Mutants of a minibinder against heterodisulfide reductase subunit B

The target, from Asgard group CoB--CoM heterodisulfide reductase subunit B: MTQSYEVFLGCAIPSRFNNYESSMRVVAKELGIKLLDFDGASCCGTVVLKSIDEQSWLSMSGRNIALAEQRGHDIVTPCNGCFGSLKDTDHVLHDDESYRKKVNASLKPLGLEYTGKAKIRHFVEVLYDMKDEIEKKIVKRLDGLKVAFHPGCHLIRPSNVAGFDDPELPGKVDELIELTGAKSVHWDMKLRCCGSPLLIASEDVATKILQEKMVSANGAGANCVVTNCPACHTQFDIQQLGLKDEEGNSLELPALFVTQVLGTAMGIDPEPLGYELNRVSLDPINDILGF

The starting minibinder, 91 residues long: MEELKRKMKRILELFANGNFEQGVREMYETIEEIIREYKEARREGDDDRMFKLMIIQEILLMAHFFAEQKPLEGARRKIQQLADLGDYLLN

Predicted complex (target, then binder):
Amino acid sequence: MTQSYEVFLGCAIPSRFNNYESSMRVVAKELGIKLLDFDGASCCGTVVLKSIDEQSWLSMSGRNIALAEQRGHDIVTPCNGCFGSLKDTDHVLHDDESYRKKVNASLKPLGLEYTGKAKIRHFVEVLYDMKDEIEKKIVKRLDGLKVAFHPGCHLIRPSNVAGFDDPELPGKVDELIELTGAKSVHWDMKLRCCGSPLLIASEDVATKILQEKMVSANGAGANCVVTNCPACHTQFDIQQLGLKDEEGNSLELPALFVTQVLGTAMGIDPEPLGYELNRVSLDPINDILGF
Amino acid sequence: MEELKRKMKRILELFANGNFEQGVREMYETIEEIIREYKEARREGDDDRMFKLMIIQEILLMAHFFAEQKPLEGARRKIQQLADLGDYLLN
């Protein structure tokens, strides 16, 4: 029986990262994963609303979990920020009876209750559980692709909340990438924040962080950067345009989503994978991708 | 969209004035309309309308939680913060 998931996309993916949503959906279809449109879910970009009032924000976040629970479905999200927010909420409501009772009192007028039955998963966790099936679906090897994989903080930290991978030596998504024949290179800056939260407050600092990461990725011999987070992808695919080192050399590397890499190796055409929406040139890796 | 913004402001006023049951009823009706309009906006590729519809839904739900969880005067203050945020984000 195919597992059905309510897909929690937040605000950003449907409006700004159509390539990520498209690649997720076509890879899911190839693997027989049923993705349901999560009608009535709220936006997950709630850092601002959380700063207004954390208790009411917790009720908002808990409502999304309770809604999926009422429908008898687990939640899947391709967004690290959404994953972190939902997992943190689930952790708090599971472990703290006082918070759980307050949230459920607030949900009762809405006809909802949090009981902890719905699992919250990152899409890469679902993919990792299916790594044997993915390996059987590989029809195009990506030998020569040298990936600087950026996991993003909320996928792996705090580990007691995320519960997916080793926060100091993460390797599970790297294993998925390497099923394709690609090499996930070791690079110094892998675990450092991408800088995207600083774009509004201090663009210069955010750009400096990106520059340092791209210097590290280039120095490790990567020919692309891969991530599973829309916010991080903003730095790598949008803010990277025209980025140079202190000597004026281009630091540009193609920036891909994990779902684009896996989908390519599964023989899915570049158009359904949304490659035309990637902004940094793919020229350095076109021969490897077979385009 | 202007009609949904007016409905949002009315619902926020209901919550701010302590009319909780009416506020919840009108919020439910408005969220049902938002869900339908969001699906249409997705079919049309109207990214801006999708974003604004989600913001209205977010503001309505937070105002409901403020009204349910807080004494009236505290709820009123927080709802005014949401109204101000809405004016900024929806313009």

The site centres on a target loop, Asp39 to Gly45, and a largely helical stretch bearing Leu49, Ile52, Ser56 and Met60. Target Pro14, Ser15 and Glu21 form one flank, and Ser106, Pro109 and Leu110 another. The binder, our initial lead, meets this surface mainly through helix 3, supported by helices 2 and 4. All structures and binding outcomes here are computed rather than measured.

1. Problem: Rate D47G as positive, negative, or null for affinity. Solution: Positive, by prediction. In binder helix 3, Asp47 rests against target Ser15, which glycine only grazes, while binder Phe51 gains contact with target Cys11. Removing the carboxylate may let this end of the helix settle better. This mutant becomes the current lead.

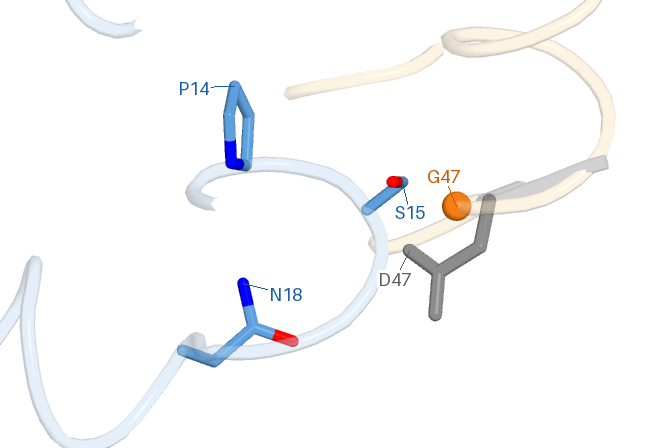
D47G near target Pro14, Ser15 and Asn18, with the old side chain gray, the new orange and target residues blue. Dashes in these pictures mark polar contacts in a single prediction; the text follows the consensus of the predictions, so the two can differ.

2. Problem: Is R42G+Q57R+E68G+K78Q deleterious to binding of the target? Solution: Yes, it is predicted to be severely deleterious. In the lead, binder Arg42 forms a salt bridge with target Glu21, while Gln57, Glu68 and Lys78 hydrogen-bond to target Gly40, Ser106 and Ile52, respectively. The mutant cannot be placed reliably, so its contacts offer no explanation, though glycines may loosen the helices. The lead stands.

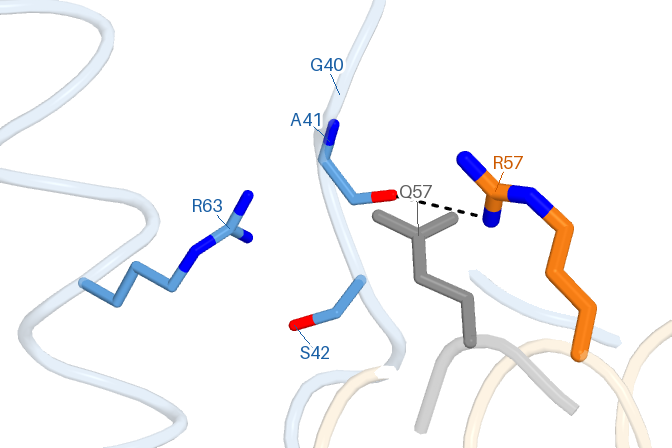
Q57R, with target Gly40, Ala41, Ser42 and Arg63.

3. Problem: State whether Y28M is favourable or unfavourable for binding. Solution: Favourable, as modelled. Both side chains reach from binder helix 2 to target Leu110. Elsewhere, binder Gln57 and His64 gain hydrogen bonds to the target backbone at Ala41 and Ser106, although Gln69 loses one at Ser56. Binder His64 also meets target Pro109. The benefit may thus be indirect. Met28 joins the current lead.

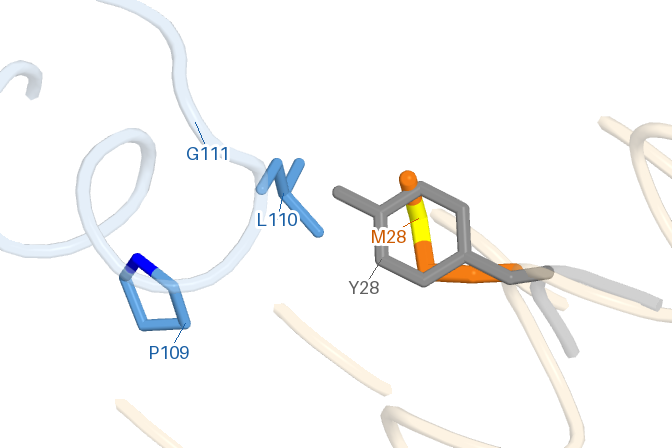
Y28M beside target Pro109, Leu110 and Gly111.

4. Problem: Would the H64Y mutant be a stronger or a weaker candidate for binding the target? Solution: Neither; it is predicted to be equivalent. At this helix 3 position, either ring hydrogen-bonds to the backbone of target Ser106 and lies against Pro109 and Leu110, apparently doing the same job. The lead keeps His64.

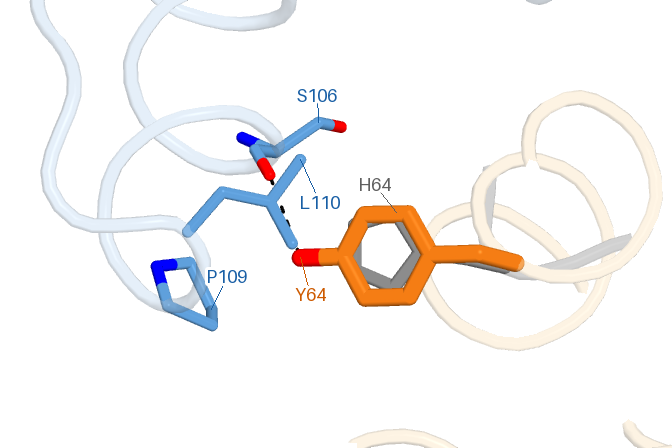
H64Y beside target Ser106, Pro109 and Leu110.

5. Problem: Rate F65S as positive, negative, or null for affinity. Solution: Strongly negative, by prediction. From binder helix 3, Phe65 nestles among target Ser56, Ser59, Met60, Arg63, Ser106, Leu107 and Leu110. Serine reaches only Ser56, and its hydrogen bond there probably cannot repay the loss of a large buried ring. Binder Gln57 and His64 also lose their recently gained bonds. Phe65 stays.

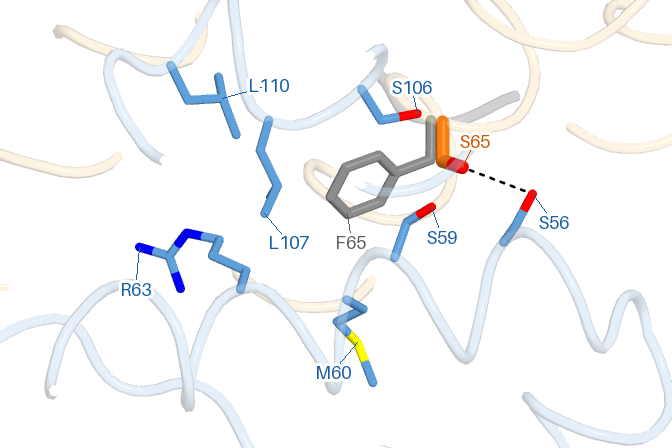
F65S among target Ser56, Met60, Leu107, Leu110 and their neighbours.

6. Problem: Is G47A+I55M+F66A+E68A deleterious to binding of the target? Solution: No; it is computed to be advantageous. All these mutations lie in helix 3. Ala66 trades phenylalanine's packing against target Ile52, Asp53 and Ser56 for a hydrogen bond from its own backbone to Ser56. Ala68 still touches target Ser106 but lacks glutamate's hydrogen bond. Ala47, like glycine, skims target Ser15, and Met55 newly brushes target Leu49. Smaller side chains at 66 and 68 may seat the helix closer, but no single mutation can take the credit. This becomes the current lead.

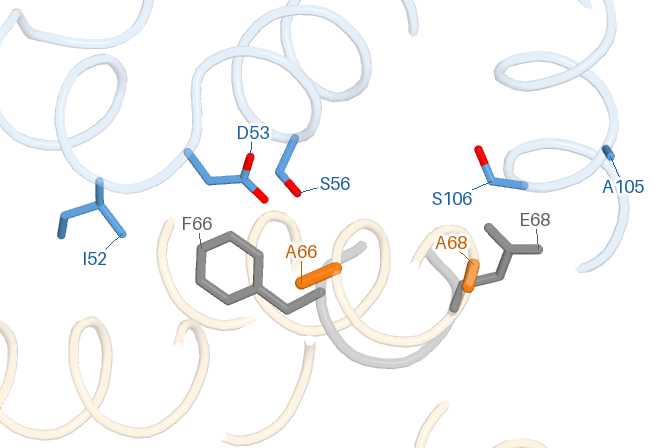
F66A+E68A, with target Ile52, Asp53, Ser56 and Ser106.

7. Problem: State whether K39I+R42A+H64F+K70L is favourable or unfavourable for binding. Solution: Unfavourable, as modelled. Binder Lys39 and Arg42 in helix 2, and Lys70 in a loop, form salt bridges with target Asp39, Glu21 and Asp53, respectively. The nonpolar replacements forfeit these, and Phe64 touches target Ser106 without histidine's hydrogen bond. The combined loss of polar pairings plausibly explains the decline. The lead is unchanged.

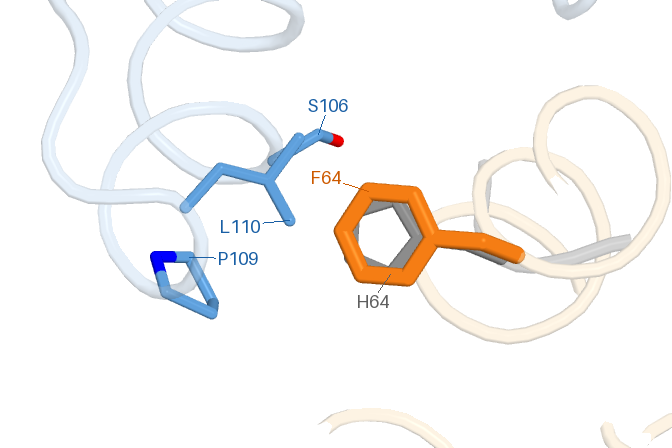
H64F beside target Ser106, Pro109 and Leu110.

8. Problem: Would the M28Y mutant be a stronger or a weaker candidate for binding? Solution: Neither; the prediction is about the same. Restoring tyrosine loses steady contact with target Leu110 at no evident cost, so methionine's earlier advantage may depend on the surrounding sequence. The lead retains Met28.

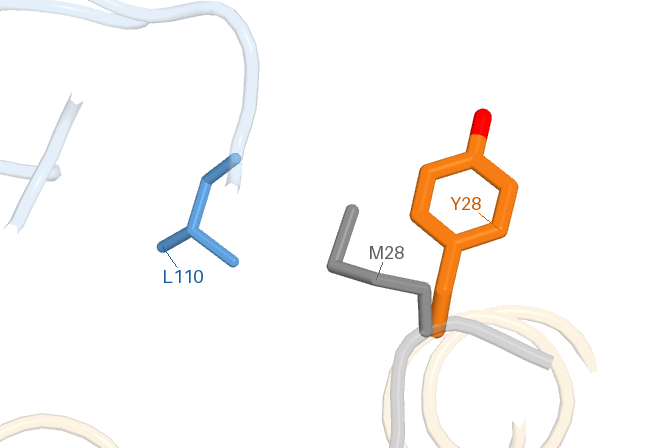
M28Y, with target Leu110.

9. Problem: Rate R42T+Q57M+E58Y+K78Y as positive, negative, or null for affinity. Solution: Sharply negative, as computed. Thr42 loses the salt bridge to target Glu21. Binder Gln57 and Glu58 in helix 3, and Lys78 in helix 4, hydrogen-bond to the target backbone at Gly40, Cys43 and Ile52, and their replacements do not. The binder shifts, placing Tyr58 against target Cys11 and Cys43, and Tyr78 against target Ser15. Together, the lost bonds may hold it in register. The lead stands.

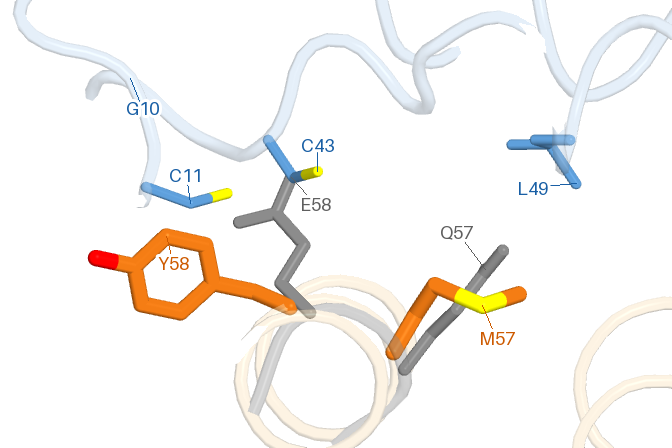
E58Y+Q57M near target Cys11, Cys43 and Leu49, with the old binder overlaid on the new pose.

10. Problem: Is H64Y deleterious to binding when made in the current lead? Solution: No, it is predicted to be neutral. Tyrosine preserves the bond to the backbone of target Ser106 and the contact with Leu110. Its extra packing against Ser106 brings no clear gain, and binder His64 remains.

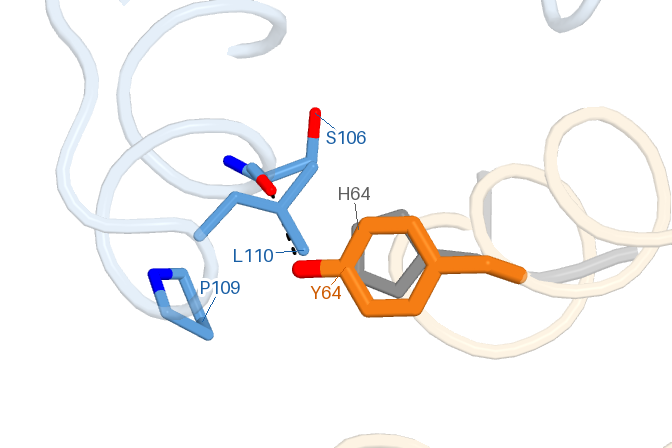
H64Y, with target Ser106, Pro109 and Leu110.

11. Problem: State whether Q69E is favourable or unfavourable for binding. Solution: Neither; it looks neutral in the model. In binder helix 3, glutamate keeps glutamine's hydrogen bonds to target Ser59 and Ser106 and its contact with Lys102, adding a bond to Gln55. Shape and hydrogen bonding may matter more here than charge. The lead keeps Gln69.

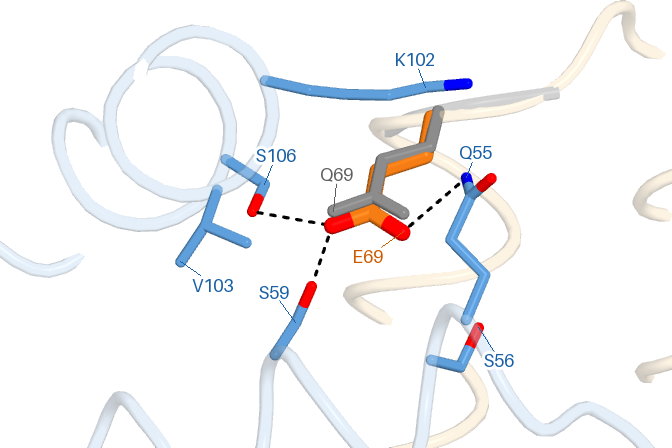
Q69E among target Gln55, Ser59, Lys102 and Ser106.

12. Problem: Would Y38V+R42Y+L61D+K70Y be a stronger or a weaker candidate for binding? Solution: Much weaker, by prediction. Tyr42 and Tyr70 give up salt bridges to target Glu21 and Asp53, though Tyr70 hydrogen-bonds to the latter. Val38 in helix 2 loses a glancing contact with target Pro14. Asp61 in helix 3 lies against target Met60 and Arg63 as leucine does, but a charge is probably costly beside methionine. The individual effects cannot be separated, and the lead stands.

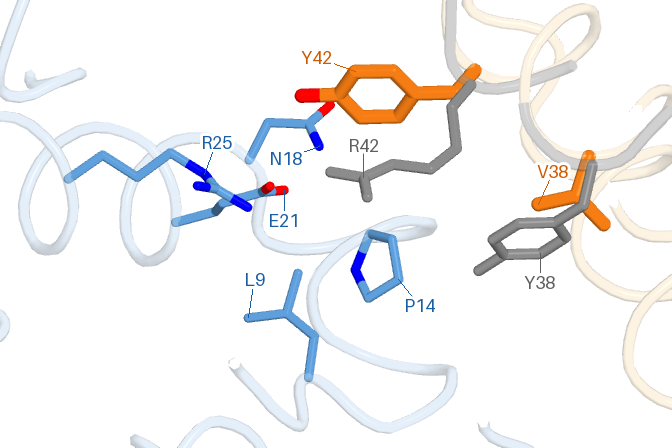
R42Y+Y38V near target Pro14, Asn18, Glu21 and Arg25.

13. Problem: Rate K39R+H64R+K78Q+L82F as positive, negative, or null for affinity. Solution: Negative, as modelled. Arg39 preserves the salt bridge to target Asp39, and Arg64 the bond to target Ser106. In helix 4, Gln78 loses the bond to the backbone of target Ile52, while Phe82 extends leucine's Ile52 contact to target Leu49 and Asp53. Binder Phe20 and Met28 also part from target Pro109 and Leu110. These losses may outweigh the added packing. None of the mutations is kept.

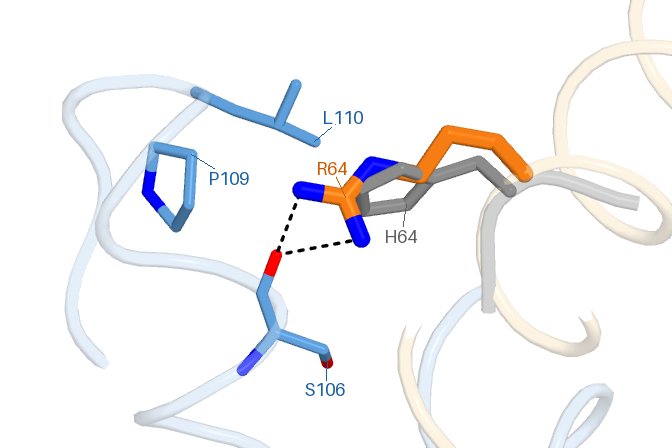
H64R beside target Ser106, Pro109 and Leu110.

14. Problem: Is M54Y deleterious to binding of the target? Solution: No, the computed effect is neutral. From binder helix 3, either side chain covers target Cys11, Ser42 and Cys43, suggesting that this patch has room for a ring without needing one. Met54 stays.

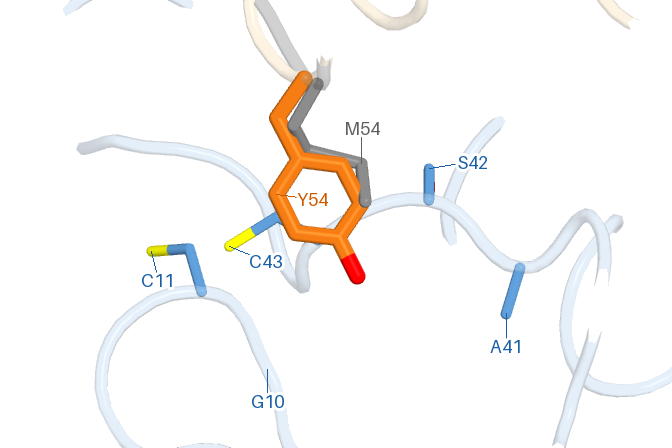
M54Y beside target Cys11, Ser42 and Cys43.

15. Problem: State whether M28L is favourable or unfavourable for binding. Solution: Neither; it is expected to be neutral. Leucine only skims target Pro109 and Leu110, whereas methionine rests against Leu110. Close packing here seems dispensable in the current lead, which keeps Met28.

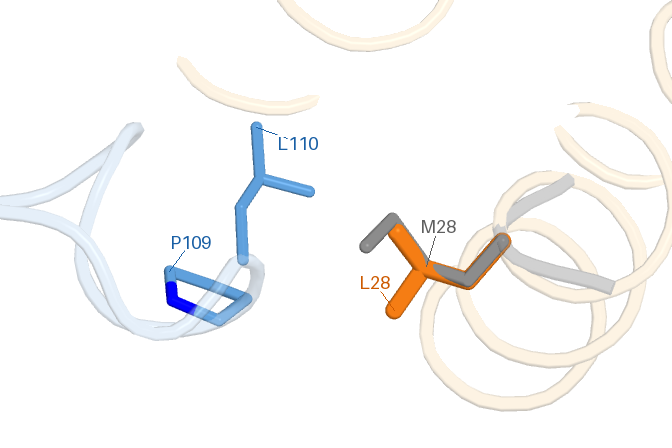
M28L near target Pro109 and Leu110.

16. Problem: Would M28K+L61E+M62Q+H64Y be a stronger or a weaker candidate for binding? Solution: Far weaker, according to the prediction. In binder helix 3, Met62 contacts target Leu49, Asp53, Ser56, Trp57 and Met60; glutamine loses Asp53 and Met60. Glu61 gains a salt bridge to target Arg63 and a hydrogen bond to Ser42. Lys28 bonds to the backbone of target Pro109, and Tyr64, neutral alone, keeps the bond to target Ser106. The new polar contacts probably cannot offset the lost hydrophobic burial, though no mutation is isolated as the cause. The lead stands.

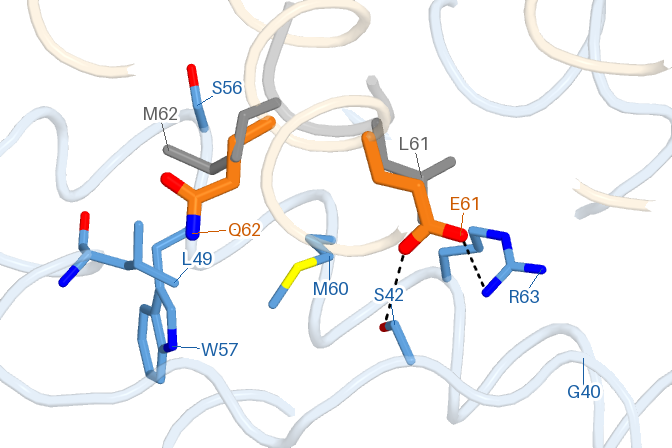
M62Q+L61E among target Ser42, Leu49, Trp57, Met60 and Arg63.

The best design overall is mutant 6, which differs from the start by Y28M+D47A+I55M+F66A+E68A. It is predicted to bind far better than the start, and its interface is modelled with confidence.

Its sequence: MEELKRKMKRILELFANGNFEQGVREMMETIEEIIREYKEARREGDADRMFKLMMIQEILLMAHFAAAQKPLEGARRKIQQLADLGDYLLN

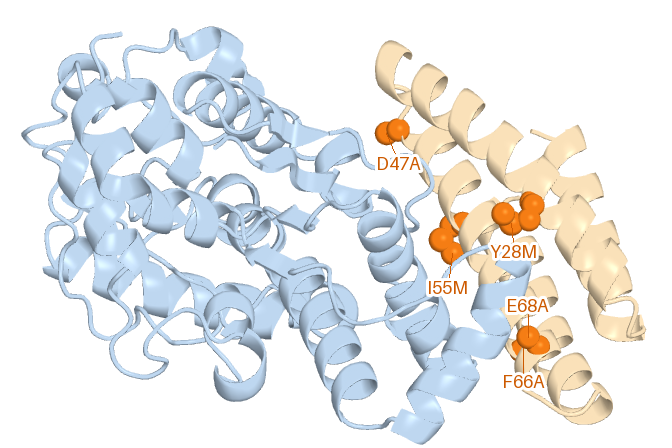
The final complex, with the target pale blue, the binder pale orange and side chains that differ from the start as orange spheres.

Against this target, the predictions favour a hydrophobic centre on binder helix 3. The clearest case is Phe65, whose ring spans the target helices bearing Met60 and Leu110. Nonpolar Leu61 and Met62 also appear preferred in the binder, though that evidence comes from combined mutations.

Around this centre, the combined mutants favour positive side chains at binder positions 39, 42 and 70, facing target Asp39, Glu21 and Asp53. They also support keeping binder Gln57, Glu58 and Lys78 to hydrogen-bond with the target backbone. A small residue suits position 47, and alanines at 66 and 68 belong to a favourable combination. There is latitude elsewhere in the final binder: Met, Leu or Tyr at 28, Met or Tyr at 54, His or Tyr at 64, and Gln or Glu at 69.

The predictions argue against replacing Phe65 with a small polar residue, making its hydrophobic neighbours charged or polar, or removing several of the surrounding salt bridges and hydrogen bonds at once.